Biochemist: The target is a polymerase nucleotidyl transferase domain-containing protein from Spirochaetes bacterium GWF1_51_8, possibly just one domain of it. Its sequence is: MDKKTLISLGELKKRYLPEGFSIIGVFGSFARGQETEKSDIDILYEVDEKFLNKYTGLDAYVRLDKIRLEIRRSIHRNIDLVNKNSLRKSGKKNILSETVYVE

The starting binder is a 115-residue nanobody: QVQLVESGGGLVQAGGSLRLSCAASGFTSSNYYVAWYRQAPGKEREWVAAIYIGSGSTKYADSVKGRFTISRDNAKNTVYLQMNSLKPEDTAVYYCYVMNVRNYWGQGTQVTVSA

Folding the sequences together gives this model.
């Protein structure tokens, strides 16, 4: 995985933490080193009580979608955002085992 | 296997109307976020309108508010975008986008608005 991309994601992580959105890491083809020029970046995220108190229902999805676009613009690749807490048990184990964590 | 199929695009004169459809299959959930995006040549994809299937709540970009209406038919698992008073600047490929646990994109449908 490109180290410039990880650094950029680390900066973006700091940007969104005050509103309760946390980039955890990258999984999928980018984490496995199997990405192509056209591959999306699979980003694992979570949200906390601060985010959930501010954004409810449709507004939460609209804000998440806007964050996805902002990340895409910053790193110049399409983004697939996945909520850690929405994963099923078996899928969660597989995703967590391959995740490259962002600090 | 999750699939999104857009339809209803075409060529229309300015001031005309089109209705886009996004048929969703392979989902087991009845509650998810659907958005329409559009992309004109040389530009980035632009968010147009969204609906949350559970509540039916809707939101629109300022550029289309009052002209476009997003709606749903839950029996058919289909979301519609009614586009009225079309302008040449509405010319774009329109994409259906779904967010639930994962994110899904359709392949797009072309809308061309001639002066």
């Amino acid at each position: 995985m490109d180290k410039k991309t990880l650094i950029s994601l680390g900066e973006l992580k700091k940007r969104y933490l005050p509103e309760g959105f946390s980039i955890i890491g990258v999984f999928g083809s980018f984490a496995r080193g199997q990405e192509t020029e056209k591959s999306d970046i699979d980003i694992l995220y979570e949200v906390d009580e601060k985010f959930l108190n501010k954004y409810t229902g449709l507004d939460a999805y609209v804000r998440l979608d806007k964050i996805r676009l902002e990340i895409r613009r910053s790193i110049h690749r399409n983004i697939d955002l996945v909520n850690k807490n929405s994963l099923r048990k078996s899928g969660k184990k597989n995703i967590l085992s391959e995740t490259v964590y962002v600090e | 296997q999750v699939q999104l199929v857009e339809s209803g695009g075409g060529l229309v004169q300015a001031g005309g109307s089109l209705r886009l459809s996004c048929a969703a299959s392979g989902f087991t959930s009845s509650n998810y976020y659907v958005a329409w995006y559009r992309q004109a040549p040389g530009k980035e994809r632009e968010w147009v309108a969204a609906i949350y299937i559970g509540s039916g709540s809707t939101k629109y970009a300022d550029s289309v508010k009052g002209r476009f209406t997003i709606s749903r038919d839950n029996a058919k698992n289909t979301v519609y975008l009614q586009m009225n008073s079309l302008k040449p600047e509405d010319t774009a490929v329109y994409y259906c986008y779904v967010m639930n646990v994962r994110n899904y994109w359709g392949q797009g449908t072309q809308v061309t608005v001639s002066a």

Where is the site?

Structural biologist: It spans a helical face, from L58 to R73, and neighbouring strands carrying D42 and D80. The nanobody meets the helical face with CDR and framework residues, and CDR3 also reaches the strands. Numbering is sequential along each chain and follows no antibody scheme. All structures and binding effects here are computed, and would need confirming by experiment.

Biochemist: Take N100Q, in CDR3. Is this candidate predicted to be a worse binder than the starting design?

Structural biologist: No, it is predicted to bind better. Glutamine keeps the amide and adds a methylene, but neither residue touches the target consistently, so the contacts do not explain the gain. N100Q becomes the current lead.

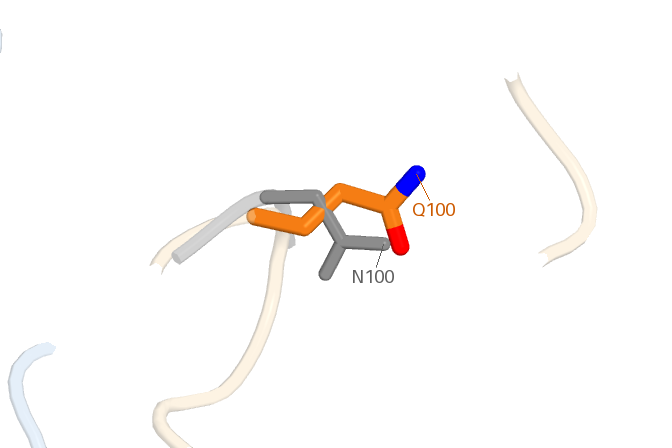
N100Q has no target residue near enough to draw; close-ups show old side chains in gray, new ones in orange and target residues in blue. Only one of the repeated predictions is pictured each time, with dashes for its possible hydrogen bonds; only those that persist from model to model count as bonds in the text.

Biochemist: True or false: Y52H, in CDR2, would boost the predicted affinity.

Structural biologist: False; predicted affinity falls sharply. The binder's Y52 rests against the target's G57, L58 and Y61, whereas the histidine variant has no reliable docking position. Histidine is smaller and more polar, so it probably covers this hydrophobic patch poorly.

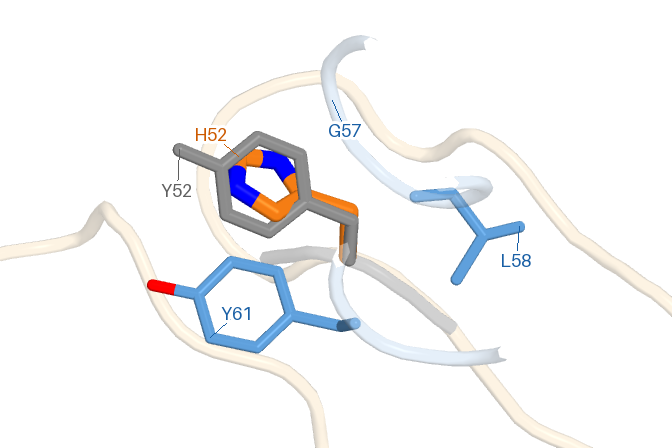
Y52H, laid onto the lead's pose, with target G57, L58 and Y61.

Biochemist: Is the target expected to be bound less tightly after S30D, in CDR1?

Structural biologist: No, about equally tightly in the prediction. Neither serine nor aspartate makes a lasting contact, so the added negative charge seems to have nothing to act on. The lead keeps S30.

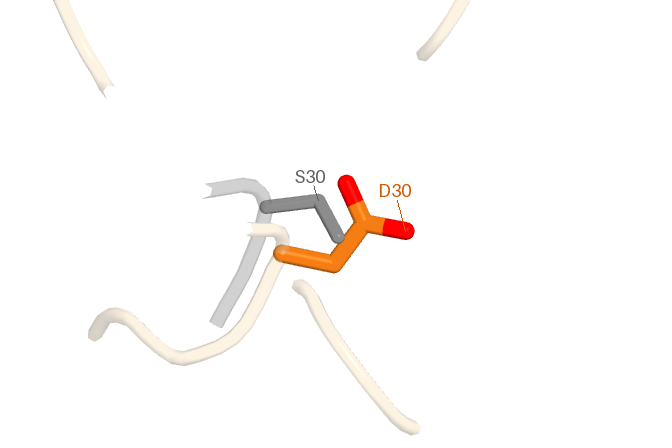
S30D, with no target residue close enough to draw.

Biochemist: Does the Y32R/Y52H variant, altered in CDR1 and CDR2, bind more tightly than the current lead in the predictions?

Structural biologist: No, it is predicted to bind far less tightly. The binder's Y32 has no stable contact to lose, but Y52 covers target G57, L58 and Y61, and the variant cannot be placed with confidence. Y52H does this much damage alone, and arginine at 32 does not rescue it.

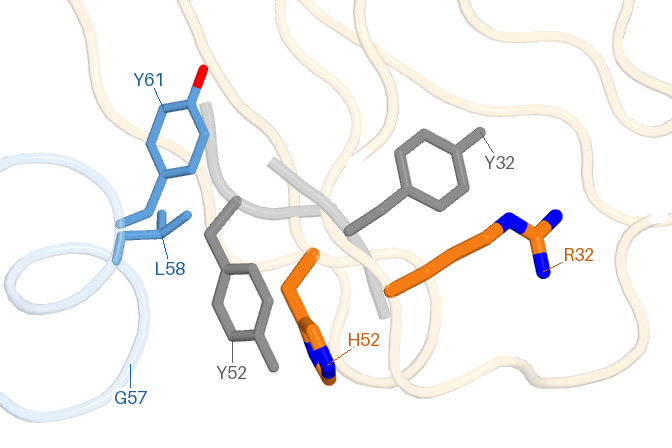
Y32R/Y52H, with target G57, L58 and Y61.

Biochemist: Quick question: does Y32R/I53Q/N103S, one replacement in each CDR, improve predicted binding?

Structural biologist: No, predicted binding stays about the same. Binder positions 32 and 53 have no regular target partner before or after. N103 lies against target D80, hydrogen-bonds to it through the backbone, and also bonds to the backbone of target L81. The shorter serine keeps only the backbone bond to D80. That loss appears tolerable, though the other replacements could mask a cost. The lead is unchanged.

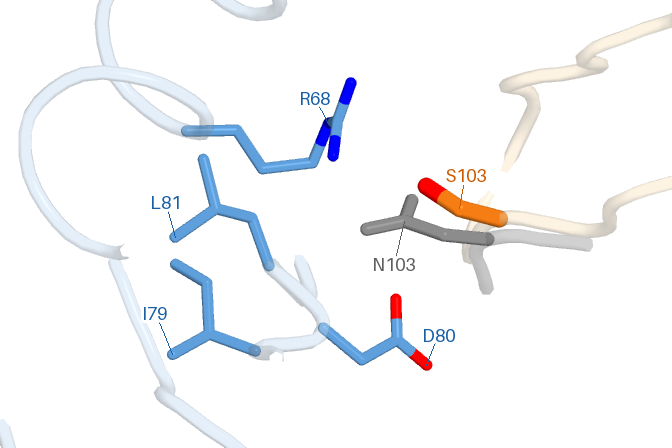
N103S, with target R68, I79, D80 and L81.

Biochemist: Is Y52H/M99A/R102Y, in CDR2 and CDR3, predicted to disrupt association with the target?

Structural biologist: Yes, modelled association is severely disrupted, with no dependable arrangement of the complex. Besides Y52's packing, the lead has M99 nestled against target Y61, L64 and D65, and R102 forming salt bridges with target D42 and D80. Alanine lacks methionine's reach and tyrosine lacks arginine's charge. Since Y52H is so costly alone, we cannot tell what the other two contribute.

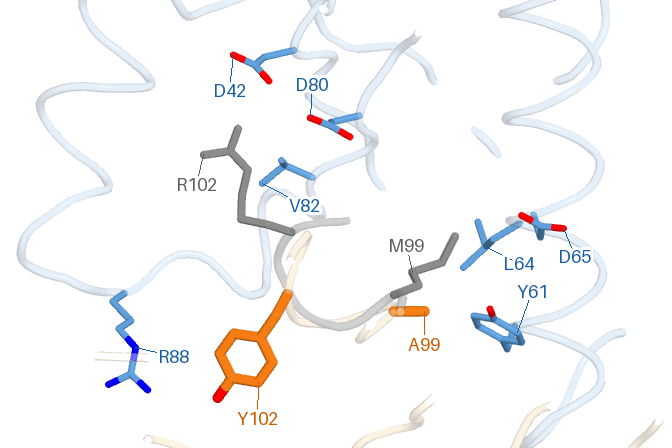
M99A and R102Y, with target residues including D42, Y61, L64, D65 and D80.

Biochemist: Would T28E/N103Y, in CDR1 and CDR3, be computed as a worse binder than the current lead?

Structural biologist: Yes, it is predicted to bind much worse. The binder's T28 only grazes target R88, while N103 fits against target D80 and L81. The variant finds no convincing position. A bulky ring may crowd the strand where serine is tolerated, but neither replacement is seen alone.

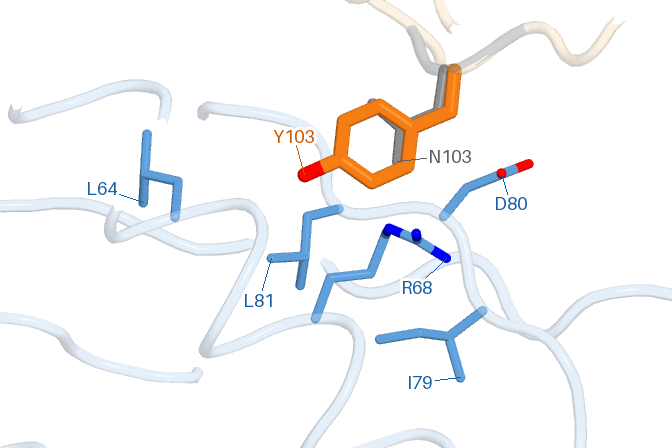
N103Y, with target L64, R68, I79, D80 and L81.

Biochemist: True or false: R102Q would raise the computed affinity.

Structural biologist: False; computed affinity drops steeply. The binder's R102 pairs with target D42 and D80 and leans on V82, and with glutamine the binding geometry becomes uncertain. A neutral amide can hydrogen-bond but cannot form salt bridges, which suggests this acidic pair wants a positive partner.

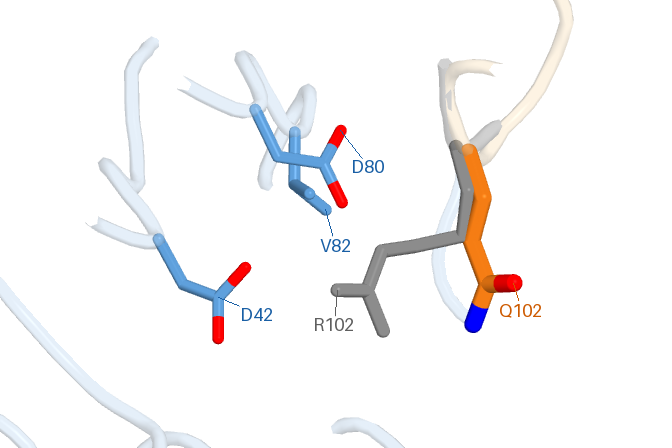
R102Q, laid onto the lead's pose, with target D42, D80 and V82.

Biochemist: Will the modelled target be held less tightly after Y33W, in CDR1?

Structural biologist: Yes, far less tightly, by prediction. The binder's Y33 sits among target L58, Y61, V62 and D65, and hydrogen-bonds to D65. No trustworthy complex emerges with tryptophan. It is still aromatic, but its larger ring system may not fit, and it has no hydroxyl to offer D65.

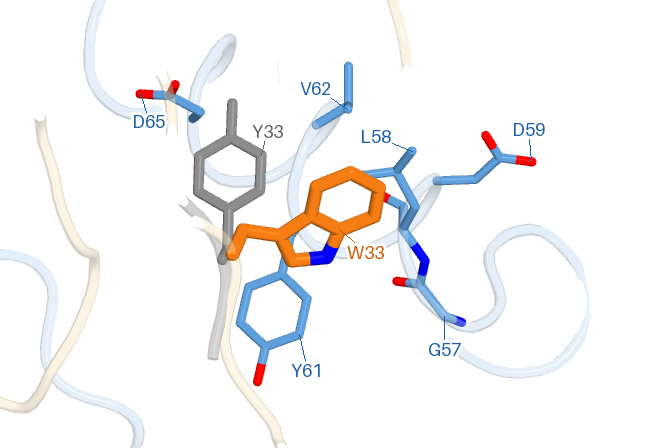
Y33W, laid onto the lead's pose, with target residues including L58, Y61, V62 and D65.

Biochemist: Is the A50Q/R102L variant, altered in CDR2 and CDR3, expected to bind more tightly than the current lead?

Structural biologist: No, it is expected to bind far less tightly, and its placement is unresolved. The binder's A50 just brushes target L58, and glutamine adds polar bulk there. Leucine at 102 cannot replace the salt bridges to target D42 and D80. That lost charge is a plausible cause, given R102Q, though A50Q may contribute.

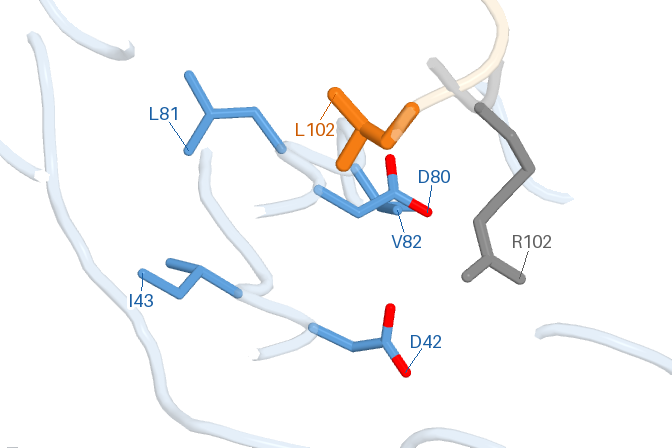
R102L, laid onto the lead's pose, with target residues including D42, D80 and V82.

Biochemist: Does S30D/Y32R/Y52H make the nanobody bind better in the predictions?

Structural biologist: No, predicted binding is much worse. Binder positions 30 and 32 have no persistent contacts in the lead, whereas Y52 covers target G57, L58 and Y61. Like the earlier candidates carrying Y52H, this one has no reliable orientation, so the added CDR1 charges do not compensate.

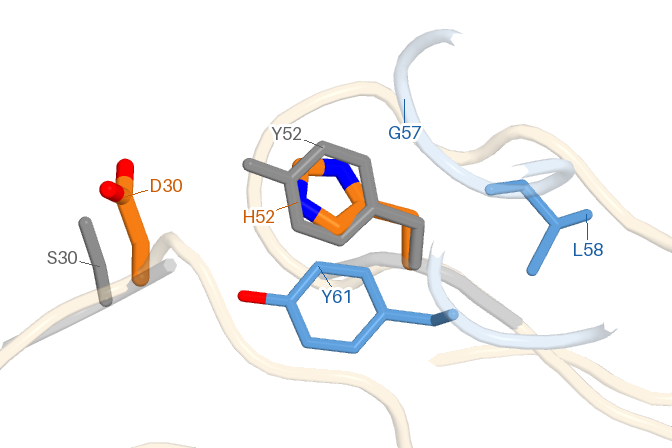
S30D and Y52H, laid onto the lead's pose, with target G57, L58 and Y61.

Biochemist: Does R102K disrupt the modelled association?

Structural biologist: Yes, modelled association weakens, though less than with glutamine. Lysine keeps the positive charge, yet only skims target D80, L81 and V82, and the salt bridges to D42 and D80 disappear. Charge alone seems insufficient: arginine's longer reach and broad guanidinium group probably let it span both carboxylates. The lead is still the N100Q design.

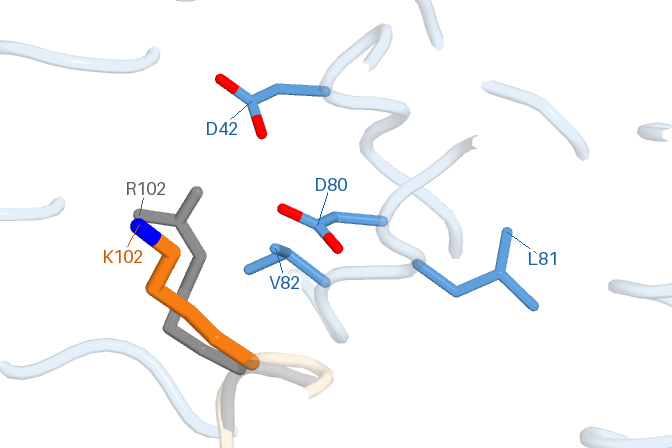
R102K, with target D42, D80, L81 and V82.

Biochemist: Is S57D/N103S, in CDR2 and CDR3, predicted to be a worse binder than the current lead?

Structural biologist: No, it is predicted to bind better. Binder residue 57 touches target L58 as either serine or aspartate. Serine at 103 gives up asparagine's packing on target D80 and its bond to L81, but keeps the backbone bond to D80 and adds a side-chain bond to it. The binder's V101 also gains a backbone-to-backbone hydrogen bond with target N83. CDR3 may sit better along the strand, although N103S brings no net gain in Y32R/I53Q/N103S and neither replacement is isolated. The current lead is now S57D/N100Q/N103S.

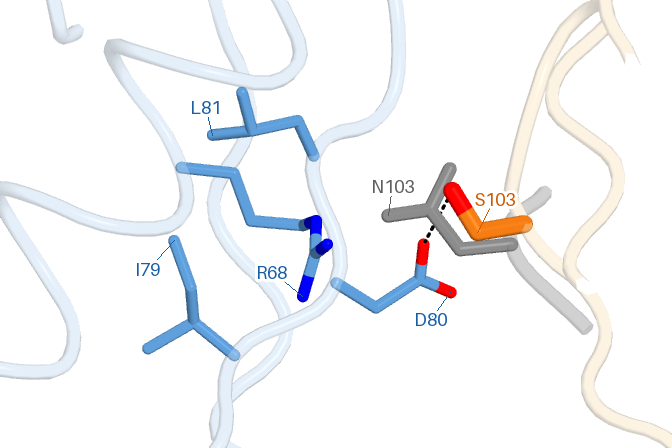
N103S, with target R68, I79, D80 and L81.

Biochemist: True or false: S30D would boost predicted affinity in this background.

Structural biologist: False; predicted affinity stays about level. Again, neither side chain engages the target consistently, so the position appears indifferent to this swap. It is not carried forward.

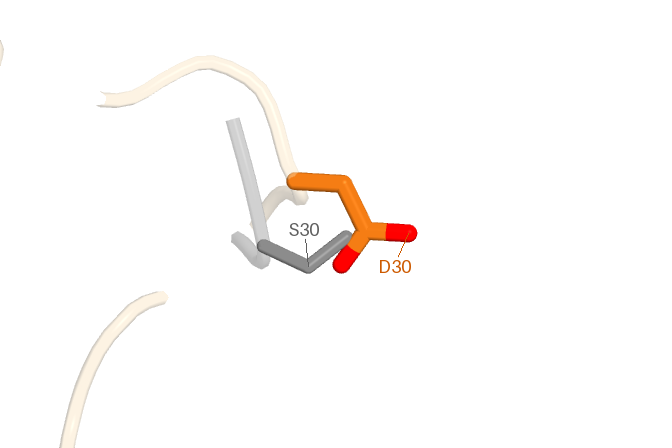
S30D, with no target residue within drawing range.

Biochemist: Is the target predicted to be bound less tightly after Y33H?

Structural biologist: Yes, much less tightly in the model, with no credible docking arrangement. Histidine probably cannot both fill the space beside target L58, Y61 and V62 and reach D65 as tyrosine does. With larger and smaller rings both faring badly, position 33 seems to depend on tyrosine's shape and hydroxyl.

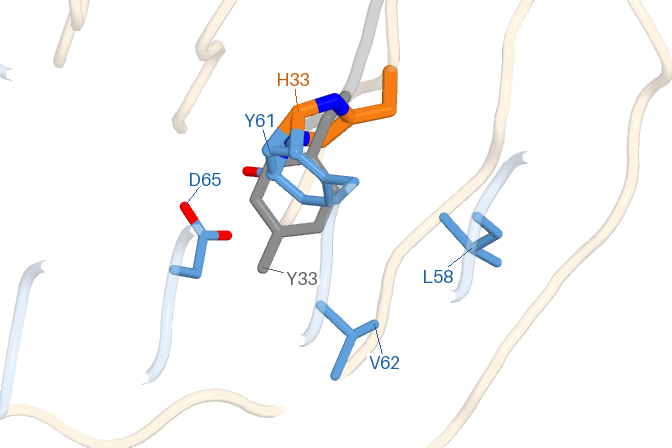
Y33H, with target L58, Y61, V62 and D65.

Biochemist: Does Y32R/S55D/D57S, in CDR1 and CDR2, bind more tightly than the current lead in the predictions?

Structural biologist: Yes, it is predicted to bind more tightly. Binder positions 32 and 55 make no sustained contact before or after, and the restored S57 still touches target L58. The differences lie elsewhere: the binder's N31 now packs against target Y61 and hydrogen-bonds to it through backbone and side chain, while the binder's Y97 stops packing against target D65. A shift in CDR1 could explain the gain, but no single replacement can be credited. This becomes the current lead.

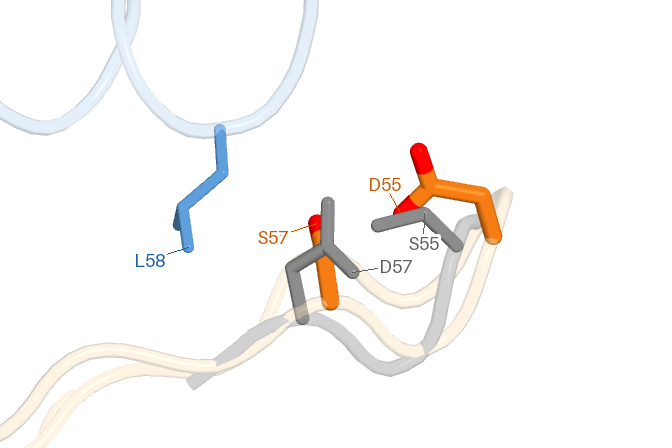
S55D and D57S, with target L58.

Biochemist: Is Y52S/R102L expected to disrupt association?

Structural biologist: Yes, predicted association suffers badly, and the complex has no well-defined geometry. Serine lacks the ring that Y52 lays on target G57, L58 and Y61, and leucine lacks the charge that R102 offers target D42 and D80. Either loss might suffice, judging by the single replacements at those positions. The lead stands.

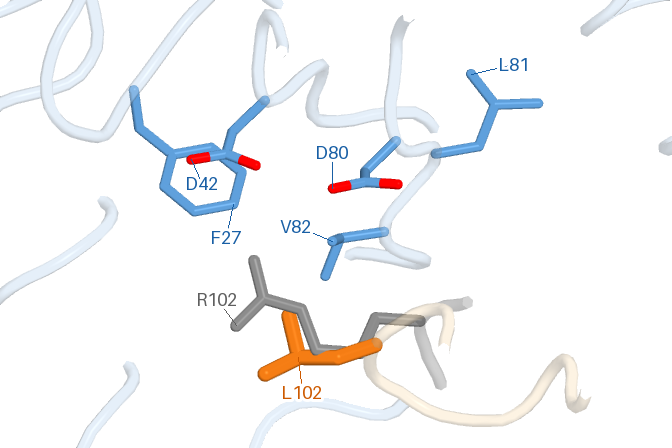
R102L, with target F27, D42, D80, L81 and V82.

Biochemist: Which design is best overall?

Structural biologist: The one carrying Y32R/S55D/N100Q/N103S relative to the start. It is predicted to bind far better than the starting nanobody, with a confidently modelled interface. Its sequence is: QVQLVESGGGLVQAGGSLRLSCAASGFTSSNRYVAWYRQAPGKEREWVAAIYIGDGSTKYADSVKGRFTISRDNAKNTVYLQMNSLKPEDTAVYYCYVMQVRSYWGQGTQVTVSA

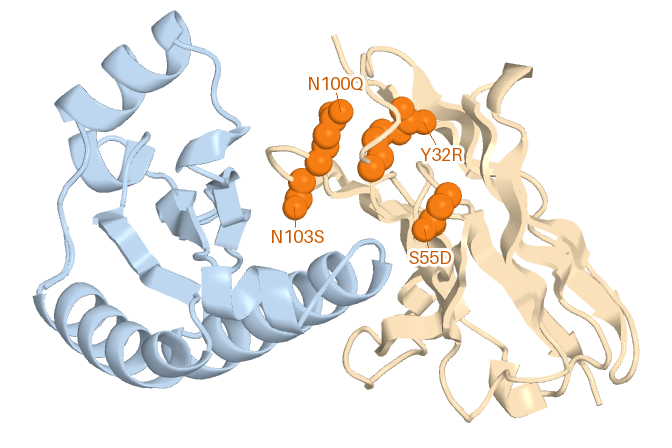
The final complex, with the target in pale blue, the binder in pale orange and side chains that differ from the start as orange spheres.

Biochemist: So what does this target want from a binder?

Structural biologist: The predictions favor tyrosines at binder positions 33 and 52, covering the hydrophobic patch around target L58 and Y61, with Y33 also bonding to D65. They favor arginine at 102 to bridge target D42 and D80. A small polar residue at 103 suits the strand, where binder S103 and V101 make backbone bonds to target D80 and N83.

On the helical face, binder M99 supplies nonpolar packing, Y37 and Y97 hydrogen-bond to target R68, and N31 engages target Y61, though none of these is probed alone. The predicted gains come with replacements at the margins of this core, and may be largely indirect. The predictions argue against swapping the rings at 33 or 52, against replacing R102 even with lysine, and, more tentatively, against bulk at 103.